Client: The target is the CopG domain protein DNA-binding domain protein, from Bacteria, and the binder is a 77-residue minibinder. Every structure and every outcome we discuss is a computer prediction; none comes from an assay.
Target sequence: MATLTIRIPDDKHERLKALAKSRGISVNKLMEELSTVVLAEFDAYTRFQAMAARGNASEGLTLLDKLDAFEES
Starting binder, the first incumbent: SLREDRKVYFRREGMPELAETFAEFLDLPERVAEKYGDEEVAEILESLMLSVAAAIVEEGDPSLLFEAVRRLRRHVQ

The two are predicted to dock like this:
């Protein structure tokens, strides 16, 4: 377990506390959840670009044709 | 989920109108693979997903995505 310390304006801190309370969780839990979402979005972005780097756009229609021929037999 | 992961790419690159179509595309290959239970079909579908990603990211052309969805729908209907 690690601690992350941030400095933010007092009014933003109060707004985040109010948001956490409206969701029935602590500010700490809210920030943990938001961090998870941000990291998941970055990981998804990275994986999609890695897929693109492995692909060949010109093969796509040929692959669809192979699939159509396979299933019609 | 993998579906949510790939939607994130479309939002980040400013193509939100494609997100719904892409979510359907992620769903269809798995359903087609389950229908046929065939390793060659699964390999074709994997290569197709890579080709669609390449067309979008490297060429900026979503036309292969639309065609793929249209054809894959026929395989599960």
């Amino acid at each position: 377990m690690a601690t992350l310390t941030i400095r933010i304006p007092d009014d933003k801190h109060e707004r985040l506390k109010a948001l956490a309370k409206s969701r029935g969780i602590s500010v700490n839990k809210l920030m943990e959840e938001l961090s998870t979402v941000v990291l998941a979005e970055f990981d998804a972005y990275t994986r999609f670009q890695a897929m693109a780097a492995r692909g060949n756009a010109s093969e796509g229609l040929t692959l669809l044709d192979k699939l159509d021929a396979f299933e019609e037999s | 989920s993998l579906r949510e992961d790939r939607k994130v790419y479309f939002r980040r690159e400013g193509m939100p109108e494609l997100a719904e179509t892409f979510a359907e595309f992620l769903d269809l290959p798995e359903r087609v693979a389950e229908k046929y239970g065939d390793e060659e079909v699964a390999e074709i579908l994997e290569s197709l997903m890579l080709s669609v990603a390449a067309a979008i990211v490297e060429e900026g052309d979503p036309s292969l995505l639309f065609e793929a969805v249209r054809r894959l729908r026929r395989h599960v209907q």
If the binder carried E40A, in its helix 3, would its binding to the target get stronger?

Consultant: No, predicted binding stays about the same, and the incumbent is unchanged. Binder E40 has no steady contact with the target, and neither does the alanine. The mutation removes a charge that seems to do little at the interface.

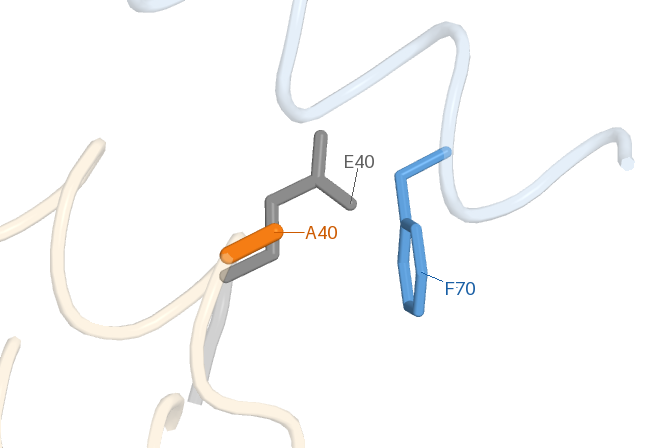
Close-up of E40A, with the old side chain in gray, the new one in orange and target residue F70 in blue. In every panel, a dashed line is a polar contact in that particular model; the text goes by what most predictions agree on, which may be fewer bonds.

Client: Is E67A, in the binder's helix 4, tolerated without loss of affinity?

Consultant: Yes, it is tolerated, with predicted affinity unchanged, so the incumbent stays. E67 only grazes the target's L61 and L64, and A67 still grazes L64. Nearby, binder R74 loses its salt bridge with target D68, while the side chain of binder R71 gains a hydrogen bond to the backbone of target L64. Those shifts may offset each other.

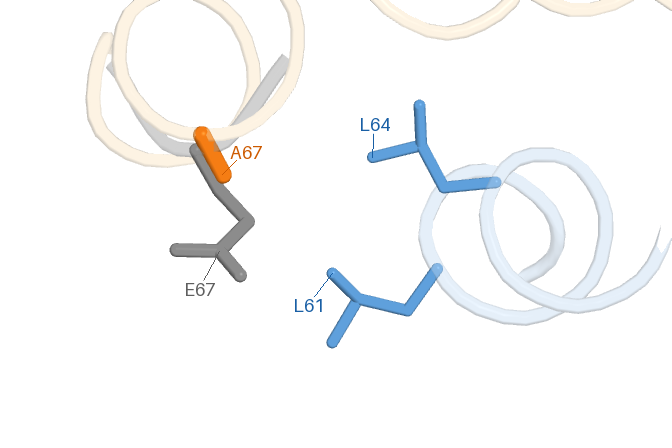
Close-up of E67A beside target residues L61 and L64.

Client: True or false: R12V, in helix 1, makes the binder a weaker binder of the target.

Consultant: False; its predicted binding barely shifts, and the incumbent remains. Binder R12 lies against the target's Y45, and the shorter, uncharged valine gives that contact up. As the loss costs nothing visible, the arginine's contact is probably a minor one.

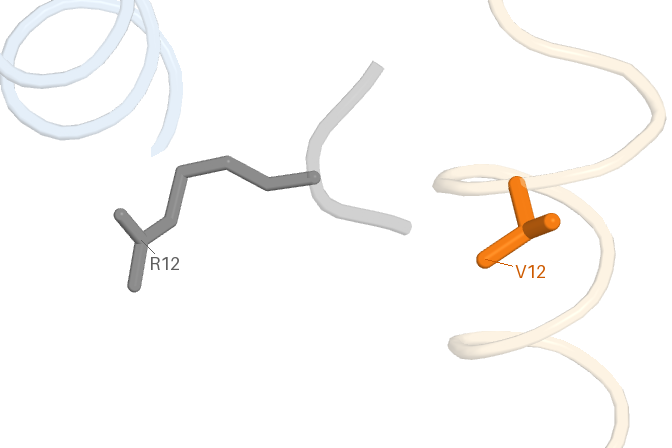
Close-up of R12V, the old binder laid onto the new pose, with no target residue close enough to be drawn.

Client: How would you characterise the impact of R74Y, near the end of helix 4, on the bound state?

Consultant: The bound state is predicted to be essentially unaltered, and the incumbent holds. R74 forms a salt bridge with the target's D68; tyrosine carries no positive charge, so the bridge goes and no steady contact replaces it. Binder A54 also loses its contact with target N56. Binder R71 and H75 also reach D68 in the starting design, which may be why this bridge is dispensable.

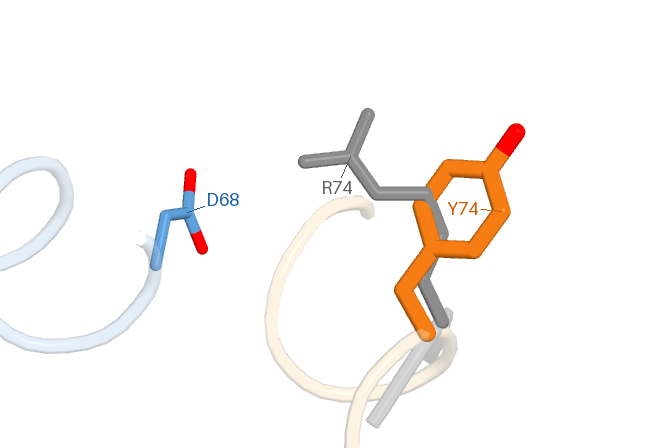
Close-up of R74Y beside target residue D68.

Client: I wonder if you could help me understand the effect of L48F, in helix 3, on how well the binder recognises the target.

Consultant: Recognition suffers, according to the prediction, so the mutation is dropped. L48 sits against the target's G60 and L64. The phenylalanine touches more, adding A57 and L61, and binder L2 and D5 gain contacts near the target's F48 and R47. Yet three contacts disappear: binder D38 with target F70, A53 with M51, and A54 with N56. A plausible reading is that the bulkier ring disturbs the packing around it.

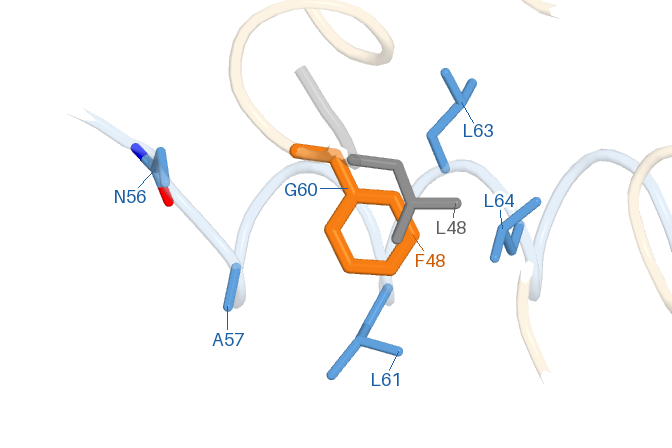
Close-up of L48F among target residues N56, A57, G60, L61, L63 and L64.

Client: Should R71Y, in helix 4, go into the affinity-maturation round?

Consultant: No; it is predicted to undermine binding, and the incumbent stands. R71 packs on the target's L64 and forms salt bridges with two target acids, D65 and D68. Tyrosine keeps L64 and rests against D68, but it cannot form either salt bridge. Binder I44 and L45 pick up target L67, while binder L64 lets go of target L61 and binder A68 of target L64. The lost positive charge between two acids is the likeliest cause.

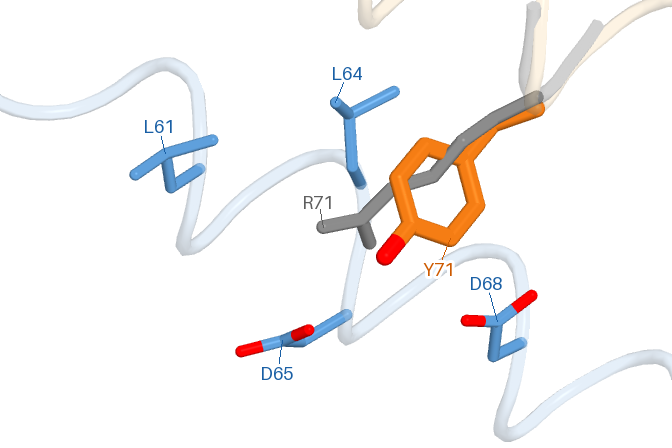
Close-up of R71Y beside target residues L61, L64, D65 and D68.

Client: If the binder carried V32I, in helix 2, would its binding to the target get stronger?

Consultant: No, it is expected to stay about the same, with the incumbent unchanged. V32 packs on the target's L67; the isoleucine, though slightly larger and just as greasy, no longer makes that contact steadily. Binder R71 gains a side-chain hydrogen bond to the backbone of target L64, which might compensate.

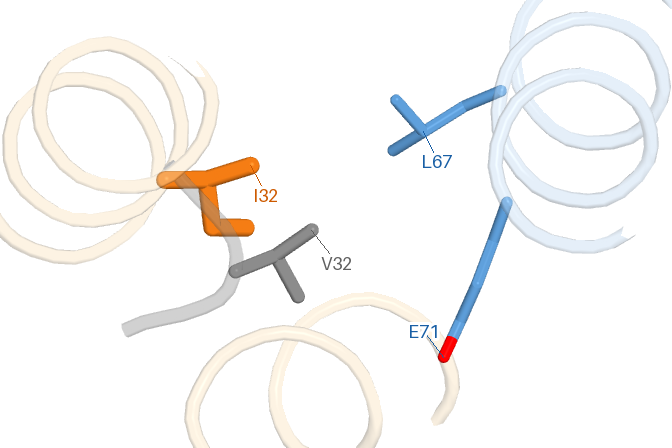
Close-up of V32I beside target residues L67 and E71.

Client: Is P29L, also in helix 2, tolerated without loss of affinity?

Consultant: Yes, and predicted affinity even improves, so P29L is carried forward in a new incumbent. Neither proline nor leucine touches the target steadily. The changes lie elsewhere: binder L2 now packs on target F48, D5 on R47 and V8 on Y45, while binder A53 loses F48 and A54 loses A52 and N56. The contacts don't settle why the balance is favourable. Leucine suits a helix better than proline does, so a steadier binder fold is one possible explanation.

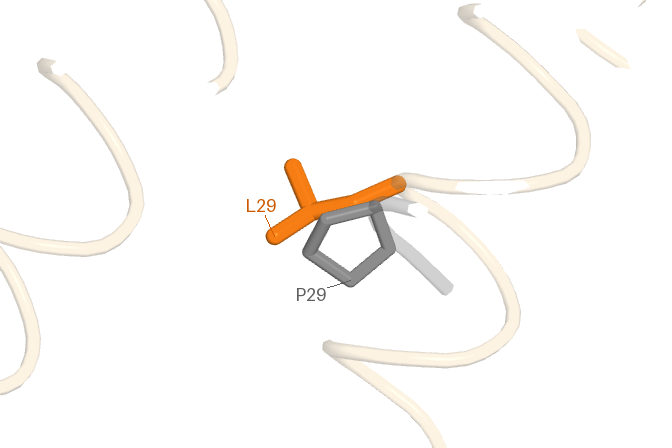
Close-up of P29L, with no target residue close enough to be drawn.

Client: True or false: V32W, on the P29L background, makes the binder a weaker binder of the target.

Consultant: False; predicted binding barely shifts, and the P29L incumbent stays. The large tryptophan keeps valine's contact with the target's L67. Around it, binder K35 gains a salt bridge with target E71 and I44 gains L67, while H75 loses L67. With V32I also neutral, this position appears tolerant of size.

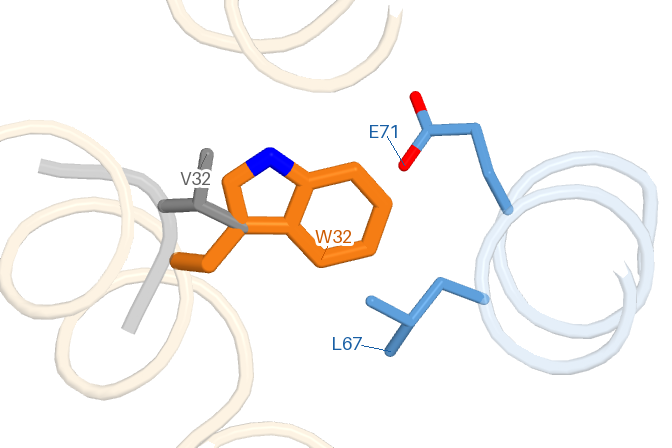
Close-up of V32W beside target residues L67 and E71.

Client: How would you characterise the impact of L48Y, in helix 3, on the bound state?

Consultant: The bound state is predicted to be destabilised, and the mutation is set aside. In this incumbent L48 packs on the target's L63 and L64; tyrosine holds both and adds G60. Its neighbours pay, though: binder I44 loses target L63, L45 loses L67 and A68 loses L64. As with L48F, a larger aromatic side chain gains contact for itself but probably crowds out the leucine's neighbours.

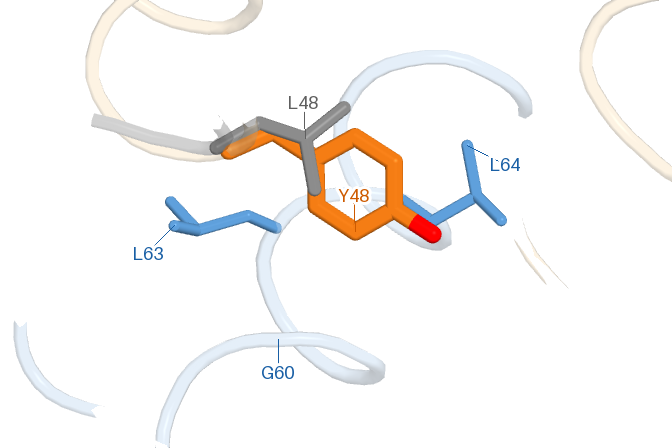
Close-up of L48Y beside target residues G60, L63 and L64.

Client: I wonder if you could help me understand the effect of A53M, also in helix 3, on how well the binder recognises the target.

Consultant: Recognition improves in the prediction, and the incumbent now carries both P29L and A53M. A53 reaches only the target's A52. The methionine keeps that contact and adds F48 and M51, while neighbouring binder A54 regains N56. The likely reason is simple: a longer, greasy side chain covers more of a greasy patch.

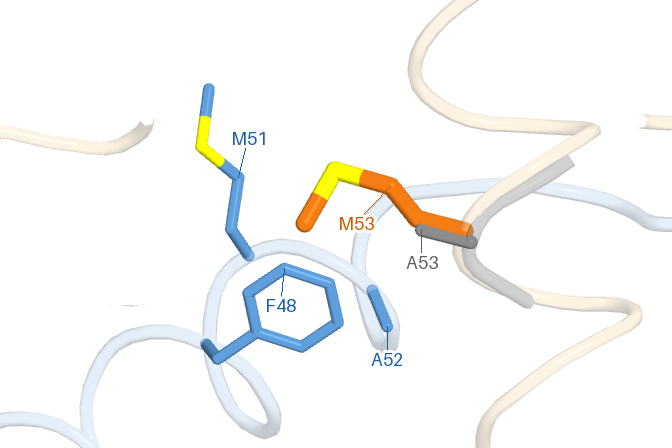
Close-up of A53M beside target residues F48, M51 and A52.

Client: Should T21I, in helix 2, go into the affinity-maturation round?

Consultant: Optional; binding is predicted to be unaffected, and the incumbent stays as it is. Neither threonine nor isoleucine contacts the target steadily. Binder M49 gains a contact with target M51, but with no visible benefit.

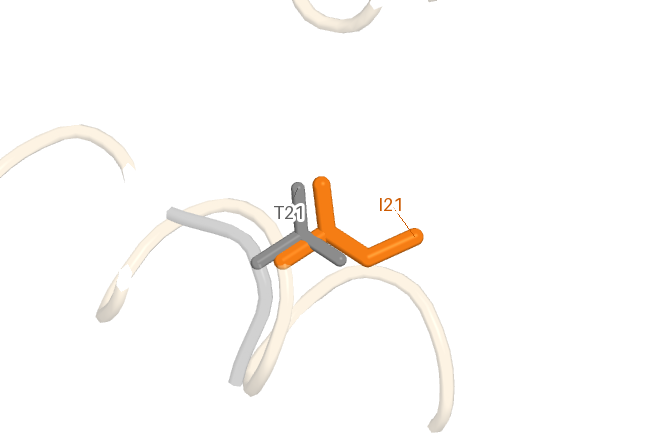
Close-up of T21I, with no target residue close enough to be drawn.

Client: If the binder carried E46D, in helix 3, would its binding to the target get stronger?

Consultant: No, it is predicted to stay about the same, and the incumbent is kept. E46 forms a salt bridge with the target's R54. Aspartate has the same charge on a shorter side chain, and probably for that reason the bridge is lost. Binder I44 gains target K66, and the salt bridge looks dispensable.

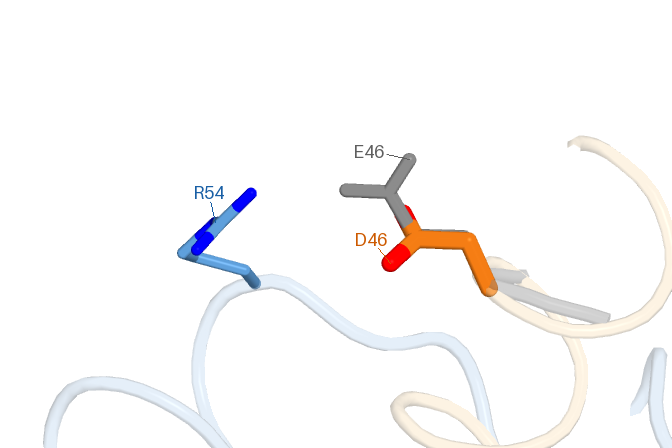
Close-up of E46D beside target residue R54.

Client: Is F22Y, in helix 2, tolerated without loss of affinity?

Consultant: No, affinity is predicted to be lost, so F22 stays. Both side chains pack on the target's F48, and the mutant even gains two contacts: binder D5 with target F48 and binder L48 with target G60. The contacts therefore don't explain the drop. The added hydroxyl may sit poorly in greasy surroundings, but that is only an inference.

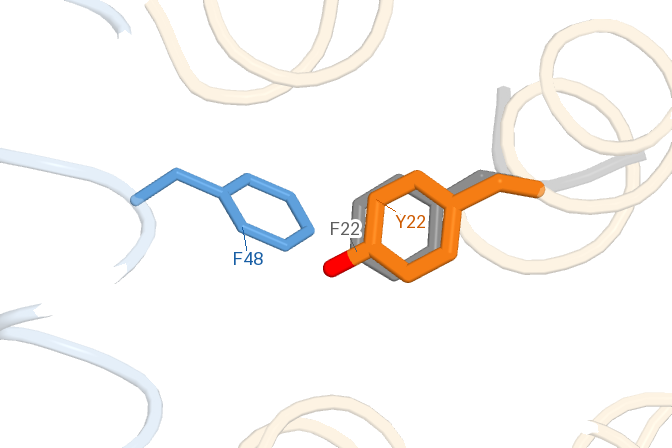
Close-up of F22Y beside target residue F48.

Client: True or false: R6F, in helix 1, makes the binder a weaker binder of the target.

Consultant: False; its predicted binding barely shifts, and the incumbent is unchanged. Arginine and phenylalanine both pack on the target's F48. Binder F10 loses its own contact with F48, so any gain from the new ring may simply be cancelled.

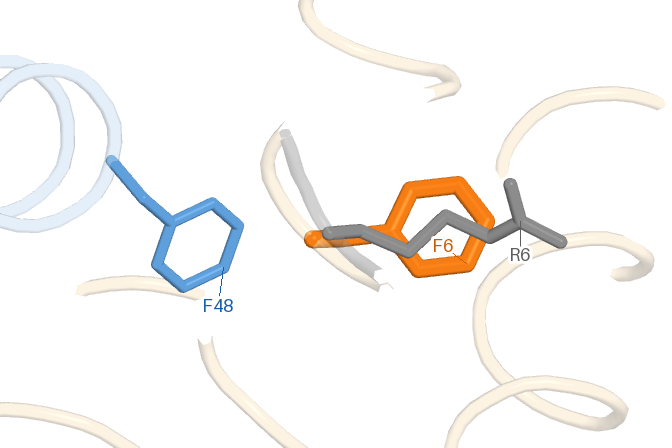
Close-up of R6F beside target residue F48.

Client: How would you characterise the impact of R6H, at the same position, on the bound state?

Consultant: The bound state is predicted to be unaltered, so R6 remains in the incumbent. Histidine also packs on target F48, and binder F10 again loses it. Arginine, phenylalanine and histidine seem interchangeable here.

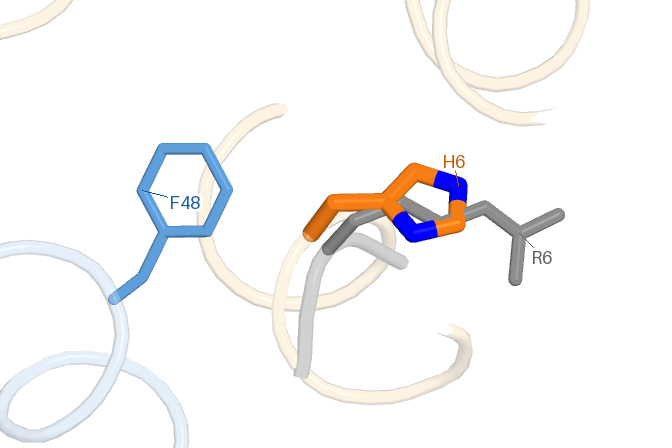
Close-up of R6H beside target residue F48.

Client: Which design stands at the end?

Consultant: The incumbent with P29L and A53M is the overall best, and it is predicted to be far better than the starting design.
Final binder: SLREDRKVYFRREGMPELAETFAEFLDLLERVAEKYGDEEVAEILESLMLSVMAAIVEEGDPSLLFEAVRRLRRHVQ

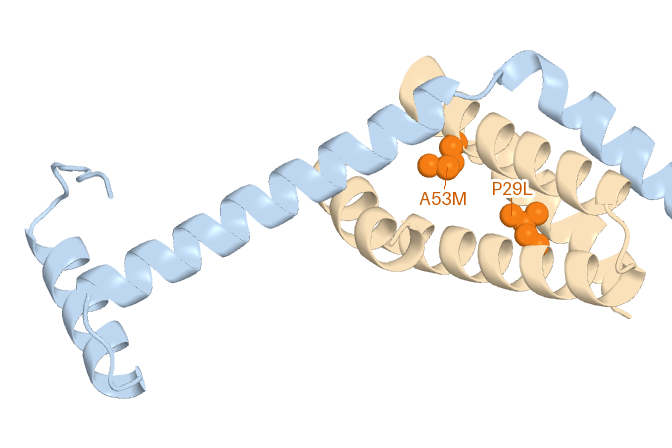
The whole final complex, with the target pale blue, the binder pale orange and the side chains that differ from the start as orange spheres.

Client: So what does this target want from a binder?

Consultant: The predictions favor greasy side chains over the target's F48, M51 and A52. At position 53 methionine beats alanine, and at 22 phenylalanine beats tyrosine, so a hydroxyl is best avoided there. Along the target's L63 and L64, position 48 wants leucine; both larger aromatics tried there do worse, even while touching more.

Facing the target's acids D65 and D68, position 71 wants arginine, at least over tyrosine. Not every charge matters equally: the salt bridges from R74 and E46 can go without a predicted penalty. Positions 6, 12 and 32 also accept the changes tried, which leaves them free for other needs.

P29L shows that a residue away from the interface can help, though its mechanism remains open. Other contacts, such as L50 with target M51 and R54, V57 with F48 and A52, and D5's salt bridge with R47, look useful in the final model but were never varied, so their importance is untested. Above all, counting contacts is a poor guide: ask what a new side chain does to its neighbours.